Client: My target is a DUF3558 domain-containing protein from Lentzea. What is its binding site like?

The target sequence: MRITLLAAAAFLLAACTSTPEAAPSQVPQAPTTVEQPAGKGPNCANANSSVVGKALGLRLQGQQETVDKAVTTCRYVGAGMPVEVRFTANATAATFAKGKPEKAKALEGLFDEAYEATAGGAETAQHTVAARKGKTQIEVMSPAGVEPSKKLITDLFGRI

My starting minibinder, 64 residues long: MLSREEKLKILREFRDYLREKKDEYALRVIEISLDQIENPIPGSREQQESIDYLMNFYKSYMNQ

Predicted complex (target, then binder):
């Protein structure tokens, strides 16, 4: 664009060039879209596939985030079986009870209230563990057992 | 000897069956897996494993 200055000197104002090159060589700006640390809150960055896969003993390759009102859903791929974490904001004892499957079993000692539920046969079992702490509910559905899921829920409450 | 498309047809019909029965928990399992099969994350290799898993889930469910 060496010629540009001539075509319409007045043109340079906005674009141009706000910068003569007199001083030090221009340092290329690194892309500043480097992934920032996950902010607090119920998001899938706090429940990324590395965190979740390690806790559940599953090989996960990535996740998709979907937000619908107060519900954030993280779905993971790579296990060949369903793996999902849900965060629900504005949860109450009443809404938690309403969302509980009929055959759920209560879990003692996991935050304000918690349950587990199972679907499928022995080789295809899917386990859900859900817990509420204050107004936040976390739900984990995976082929992993109850104890890894409880640990994951505890870790996730600490991260959001 | 079912083809991939024949298996998917069975699984979609199973989803409809679970909706009619209002078995919300089993329905959630199959809906998550069918969504991932139909809308795969790029680079994922899991579609056939997920179909095989769901066919076994279906067989187990129907044998109860």
């Amino acid at each position: 664009m060496r010629i540009t200055l001539l075509a319409a000197a007045a043109f340079l104002l906005a674009a141009c060039t706000s910068t003569p090159e007199a001083a030090p060589s221009q340092v290329p700006q690194a892309p500043t879209t480097v992934e920032q640390p996950a902010g607090k809150g119920p998001n899938c960055a706090n429940a990324n596939s590395s965190v979740v896969g390690k806790a559940l003993g599953l090989r996960l390759q990535g996740q998709q985030e979907t937000v619908d009102k107060a519900v954030t859903t993280c779905r993971y791929v790579g296990a060949g079986m369903p793996v999902e974490v849900r965060f629900t904001a504005n949860a109450t004892a009443a809404t938690f009870a309403k969302g509980k499957p009929e055959k759920a079993k209560a879990l003692e000692g996991l935050f304000d209230e918690a349950y587990e539920a199972t679907a499928g046969g022995a080789e295809t079992a899917q386990h859900t563990v859900a817990a509420r702490k204050g107004k936040t509910q976390i739900e984990v559905m995976s082929p992993a057992g109850v104890e890894p899921s409880k640990k994951l829920i505890t870790d996730l409450f600490g991260r959001i | 000897m079912l083809s991939r498309e024949e298996k998917l047809k069975i699984l979609r019909e199973f989803r409809d069956y679970l909706r009619e029965k209002k078995d919300e928990y089993a329905l959630r399992v199959i809906e998550i897996s069918l969504d991932q099969i139909e809308n795969p994350i790029p680079g994922s290799r899991e579609q056939q494993e997920s179909i095989d898993y769901l066919m076994n889930f279906y067989k187990s469910y129907m044998n109860q």

Consultant: The site is a set of strands and flanking loops, met by the binder's second and third helices and the loop between them. All structures and binding effects here come from computation, not measurement. The binder positions we discuss are numbered 60 or below, and higher numbers belong to the target. Each trial is compared with the working design, the best so far.

Client: What do arginine 28 to lysine and tyrosine 53 to phenylalanine do to binding together?

Consultant: They are predicted to weaken it. Binder Arg28 forms salt bridges with target Glu84 and Glu139, while Tyr53 hydrogen-bonds to Gln126 and the Thr124 backbone. Lysine is shorter and phenylalanine lacks the hydroxyl, so either could matter, but the variant cannot be placed reliably and its contacts are unknown.

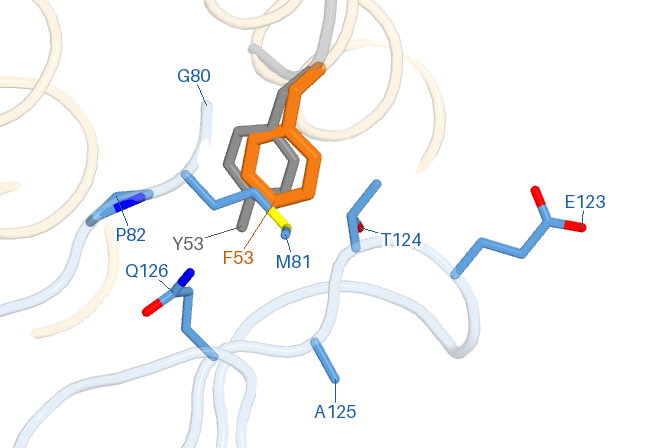
Tyrosine 53 to phenylalanine, overlaid on the starting pose near Pro82, Thr124 and Gln126, with the old side chain gray, the new orange and target residues blue. Throughout, dashed lines are the polar contacts of just the one model drawn; the text counts only contacts that most of the models share.

Client: Is binding worse or better with tyrosine 25 to glutamate?

Consultant: Better, by prediction, so it enters the working design. On the second helix, tyrosine lies against target Ala117, Thr118, Ala119 and Met141. Glutamate rests on Pro101 and Ala117 and keeps a hydrogen bond to Thr128. Several backbone hydrogen bonds disappear, so the contacts don't readily explain the gain.

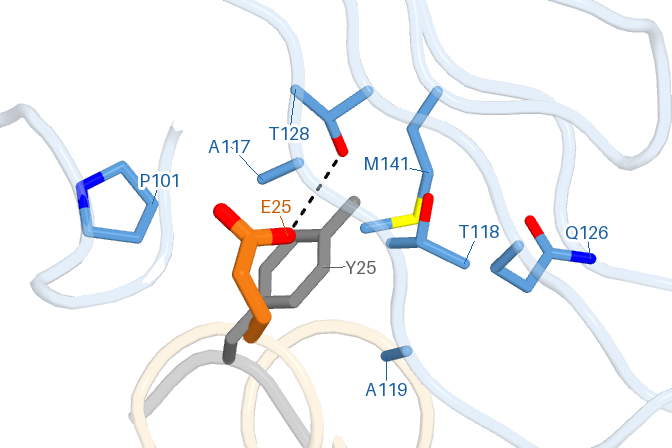
Tyrosine 25 to glutamate, near target Pro101, Ala117 and Thr128.

Client: What is the expected outcome of glutamine 36 to leucine?

Consultant: Probably much improved binding, and it is carried forward. This second-helix position trades a hydrogen bond with the target's Tyr76 backbone for packing against Arg75 and Pro82. Leucine plausibly suits the proline ring and arginine's hydrocarbon stem. The backbone of binder Asn39 also gains a hydrogen bond to Gln64.

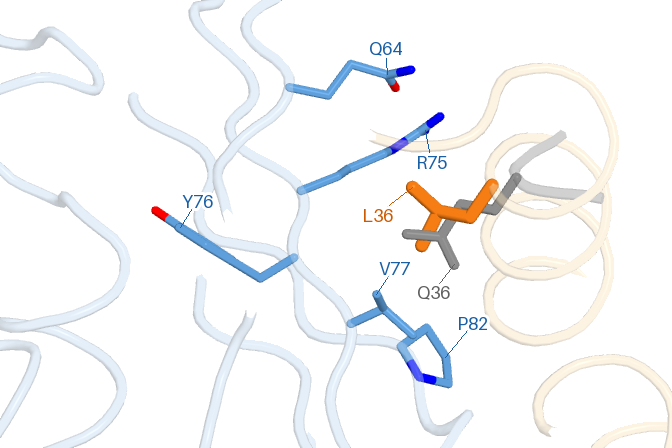
Glutamine 36 to leucine, beside target Arg75, Tyr76 and Pro82.

Client: Suppose someone changes isoleucine 32 to tryptophan. Is that an upgrade?

Consultant: No, a large predicted downgrade. Isoleucine, on the second helix, sits against target Arg75, Glu84 and Met141. Tryptophan exchanges Glu84 for Pro82, while binder Leu36 loses its packing, suggesting that the big ring crowds its neighbor.

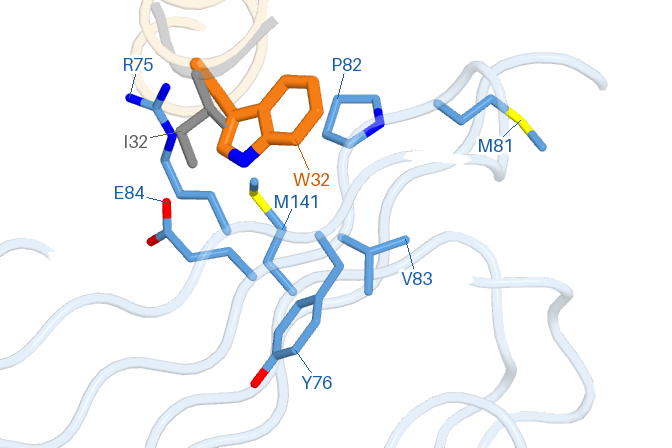
Isoleucine 32 to tryptophan, among target Arg75, Pro82, Glu84 and Met141.

Client: What does valine 29 to isoleucine do?

Consultant: It weakens modelled binding. This second-helix residue keeps target Gln126 and adds Ala119, but binder Leu36 loses Arg75. Even one extra carbon may shift how the helix sits.

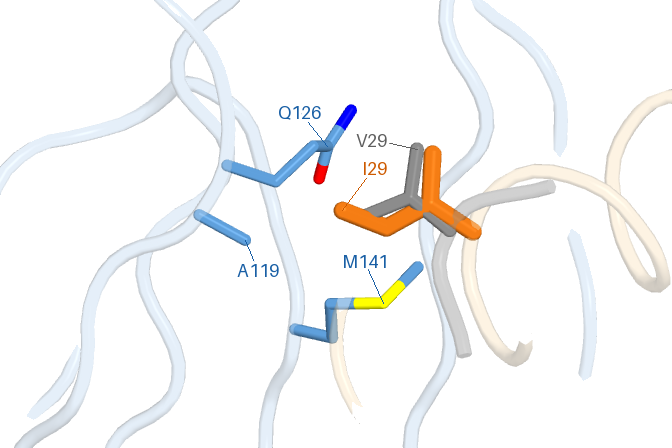
Valine 29 to isoleucine, near target Ala119, Gln126 and Met141.

Client: Is binding worse or better with isoleucine 41 to aspartate?

Consultant: Worse, as predicted here. Isoleucine in the binder's loop rests against target Gly62 and Tyr76, whereas aspartate only grazes Gly62 and Gln64. A short, charged group probably covers this patch poorly.

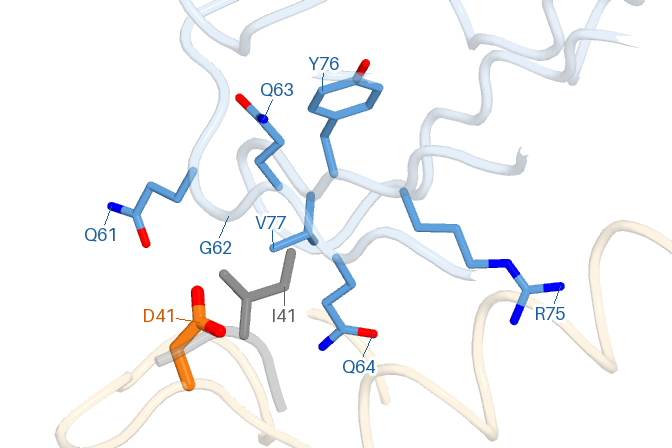
Isoleucine 41 to aspartate, near target Gly62, Gln64 and Tyr76.

Client: What should I expect from leucine 36 to phenylalanine?

Consultant: Probably diminished binding, the prediction says. The ring keeps target Arg75 and reaches Gln64, Tyr76 and Val77, but leaves Pro82. Binder Asp35 loses its salt bridge and Asn39 its hydrogen bond, which may outweigh the added packing.

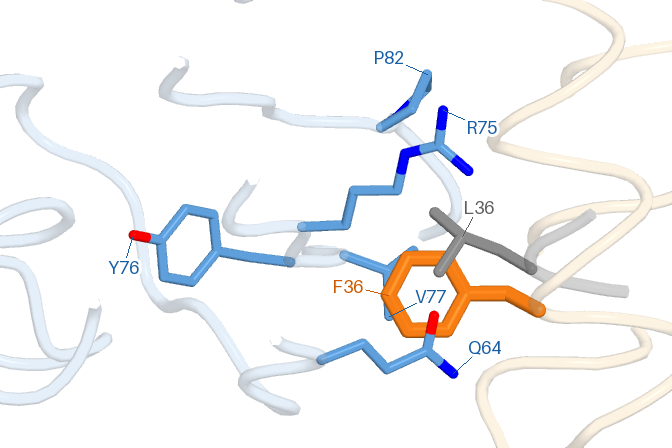
Leucine 36 to phenylalanine, among target Gln64, Arg75, Val77 and Pro82.

Client: Would phenylalanine 57 to alanine be an upgrade?

Consultant: No, a steep computed downgrade. From the third helix, the ring covers target Ala119, Gly120 and Thr124, while alanine reaches only Thr124. Such small target residues likely leave a surface that needs a broad side chain to cover it.

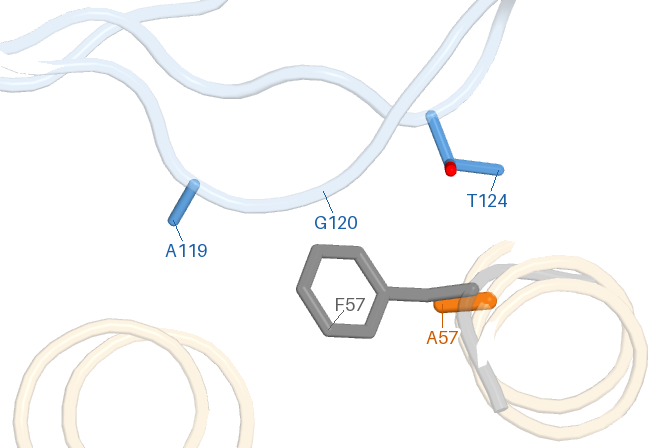
Phenylalanine 57 to alanine, facing target Ala119, Gly120 and Thr124.

Client: What do arginine 45 to glutamine and serine 50 to asparagine do?

Consultant: Together they weaken predicted binding. Loop position 45 only brushes target Gln61 either way. On the third helix, asparagine stays against Gly80 but loses serine's hydrogen bond to its backbone, and binder Leu36 loses Arg75. This trial cannot assign the cost to either substitution.

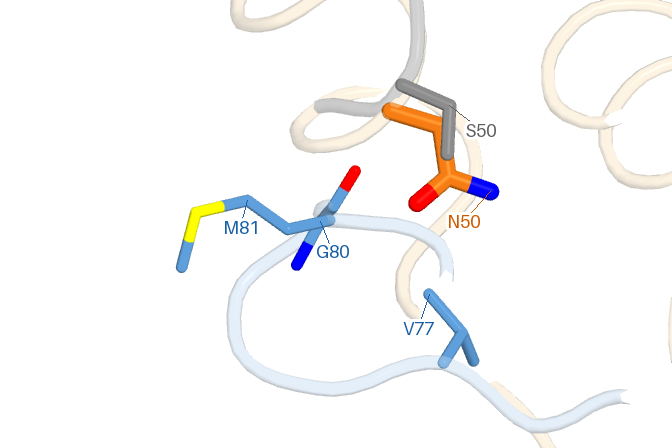
Serine 50 to asparagine, near target Val77, Gly80 and Met81.

Client: Is binding worse or better with isoleucine 41 to proline?

Consultant: Neither; it is computed to be about unchanged, so isoleucine stays. Proline keeps target Gly62 and exchanges Tyr76 for Gln63, Gln64 and Val77. Given the aspartate result, nonpolar packing seems to matter more here than exact shape.

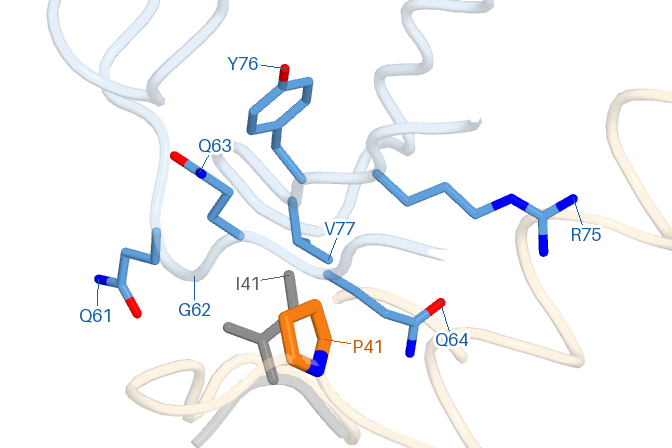
Isoleucine 41 to proline, beside target Gly62, Gln63, Gln64 and Val77.

Client: What is the expected outcome of arginine 28 to histidine with phenylalanine 57 to threonine?

Consultant: Probably greatly diminished binding. Histidine offers a hydrogen bond to target Glu84 in place of the salt bridges to Glu84 and Glu139. Threonine keeps Thr124 but leaves Ala119 and Gly120. Both losses could contribute, though alanine at 57 shows that removing the ring alone can be very costly.

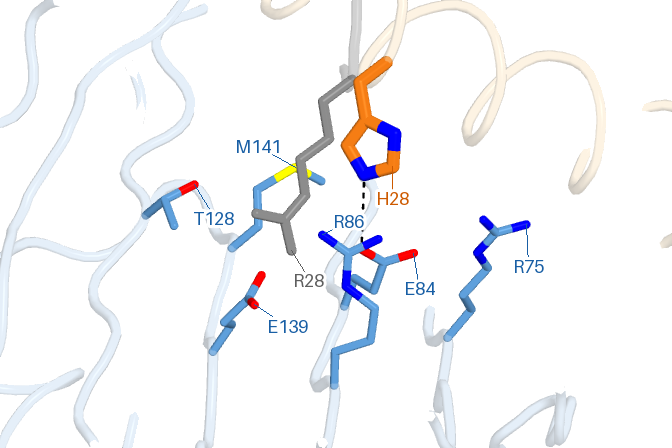
Arginine 28 to histidine, near target Glu84, Glu139 and Met141.

Client: Suppose someone changes serine 50 to valine. An upgrade?

Consultant: No, more of a wash in the prediction, and serine stays. Valine still touches target Gly80 without bonding to its backbone, suggesting that this hydrogen bond is dispensable.

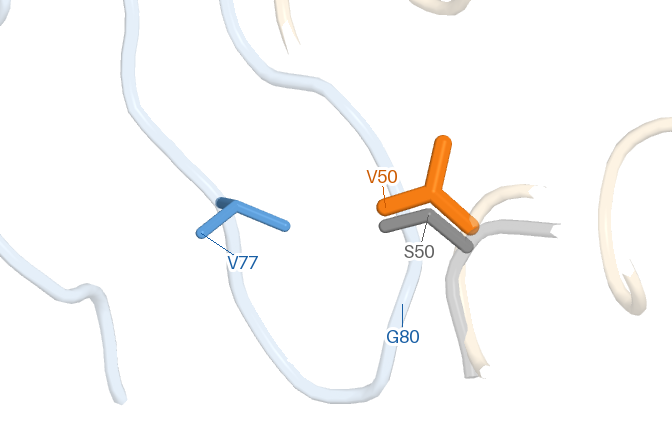
Serine 50 to valine, beside target Val77 and Gly80.

Client: What does serine 60 to arginine do to binding?

Consultant: Nothing notable; predicted binding holds steady, and it is not kept. Serine, late in the third helix, skims target Gly121 and Thr124. Arginine gains a salt bridge to Glu123, perhaps offset by the cost of restraining a long, well-hydrated side chain.

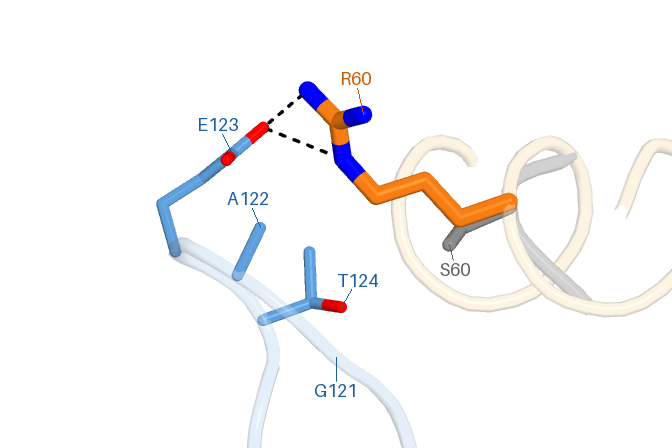
Serine 60 to arginine, near target Gly121, Glu123 and Thr124.

Client: Is binding worse or better with glutamate 49 to tyrosine?

Consultant: Far worse, as modelled. Glutamate on the third helix hardly reaches target Ala79 and Gly80, while tyrosine settles against Gly80. These contacts don't explain so large a drop.

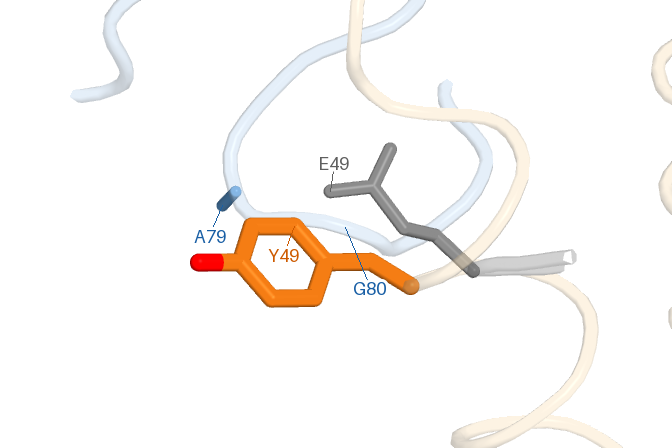
Glutamate 49 to tyrosine, beside target Ala79 and Gly80.

Client: What is expected from isoleucine 32 to valine with serine 60 to glutamate?

Consultant: Improved binding is expected, and both join the working design. Valine keeps target Arg75, Glu84 and Met141 and adds Pro82. Where serine made little contact, glutamate hydrogen-bonds to the backbones of Gly121, Glu123 and Thr124 and to the Thr124 side chain. That network may outweigh the like charge of Glu123 nearby, but neither substitution can be credited alone.

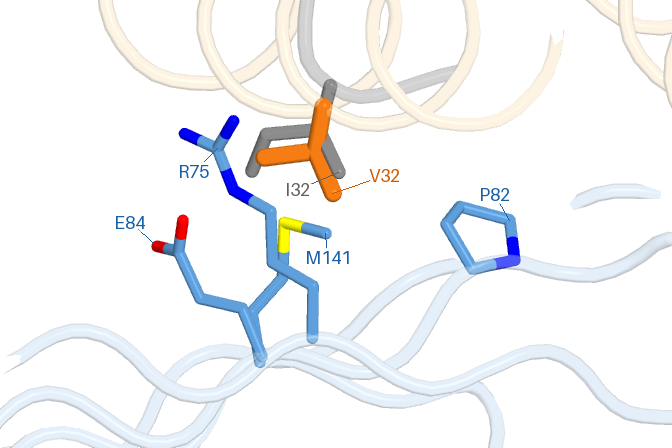
Isoleucine 32 to valine, among target Arg75, Pro82, Glu84 and Met141.

Client: Would valine 32 to methionine be an upgrade?

Consultant: No, a large predicted downgrade. Both touch target Arg75, Pro82, Glu84 and Met141, so the contacts give no reason. Taken with tryptophan, it suggests that this spot prefers a compact, branched side chain.

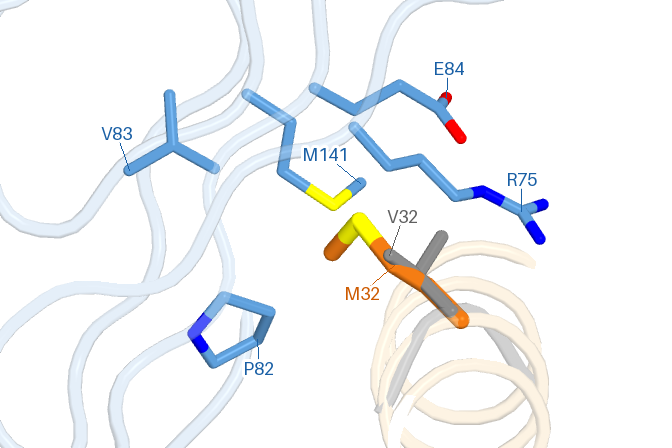
Valine 32 to methionine, among target Arg75, Pro82, Glu84 and Met141.

Client: What does aspartate 35 to glutamine do?

Consultant: Computed binding holds steady, so aspartate stays. Its salt bridge from the second helix to target Arg75 gives way to hydrogen bonds with Arg75 and Gln64, apparently an even trade.

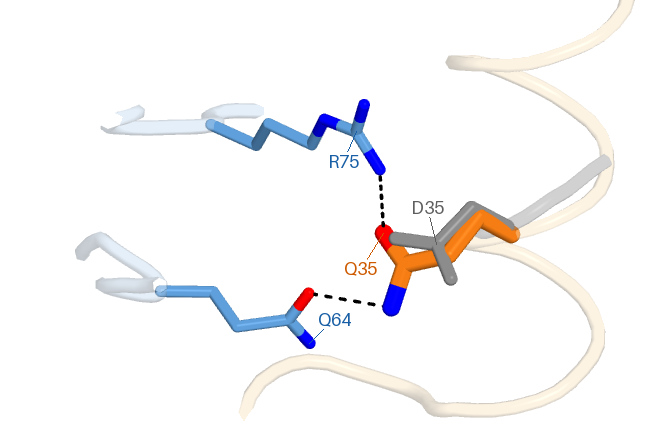
Aspartate 35 to glutamine, near target Gln64 and Arg75.

Client: Is binding worse or better with glutamate 60 to tryptophan?

Consultant: Much worse, by prediction. Tryptophan leans on target Gly120 and Gly121 but loses all of glutamate's hydrogen bonds to that loop. The loop probably favors a hydrogen-bond acceptor over bulk.

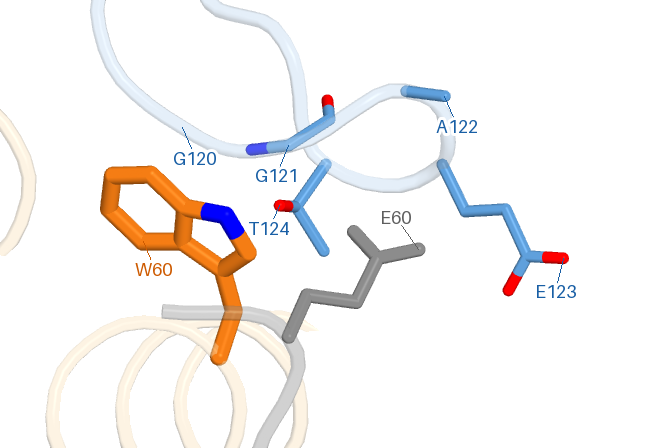
Glutamate 60 to tryptophan, beside target Gly120, Gly121, Glu123 and Thr124.

Client: What is the expected outcome of valine 29 to phenylalanine?

Consultant: Probably sharply diminished binding, as modelled. The ring keeps target Gln126 and adds Pro82 and Met141, but binder Tyr53 loses Pro82, Val32 loses Glu84, and Asn39 loses its bond to Gln64. As with isoleucine, extra size here seems to disturb other contacts.

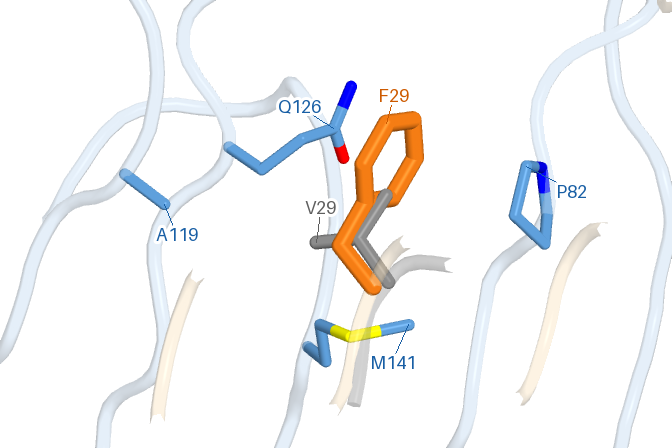
Valine 29 to phenylalanine, near target Pro82, Gln126 and Met141.

Client: Which design comes out best overall?

Consultant: The one combining tyrosine 25 to glutamate, isoleucine 32 to valine, glutamine 36 to leucine and serine 60 to glutamate. It is predicted to bind far better than the start, with a confidently modelled interface.

Its sequence: MLSREEKLKILREFRDYLREKKDEEALRVIEVSLDLIENPIPGSREQQESIDYLMNFYKEYMNQ

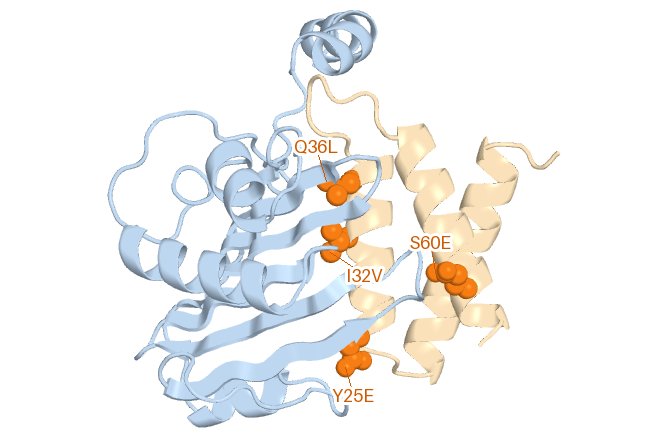
The final complex, with the target pale blue, the binder pale orange and side chains that differ from the start as orange spheres.

Client: So what does this target want from a binder?

Consultant: On the second helix, the predictions favor modest nonpolar side chains: Val32 and Leu36 against target Arg75 and Pro82, and Val29 against Gln126. They prefer glutamate to tyrosine at 25. Arg28 pairs with target Glu84 and Glu139 and looks worth keeping, as does Tyr53, though neither is changed alone.

On the third helix, they favor the Phe57 ring over target Ala119 and Gly120, and an acceptor such as Glu60 for the loop from Gly121 to Thr124. There is some freedom elsewhere: aspartate or glutamine at 35, isoleucine or proline at 41, and serine or valine at 50.

They argue against larger side chains at 29, 32 and 36, aspartate at 41, tyrosine at 49, a small residue at 57 and tryptophan at 60. Touching more of the target is not enough, especially when neighboring binder residues lose their own contacts.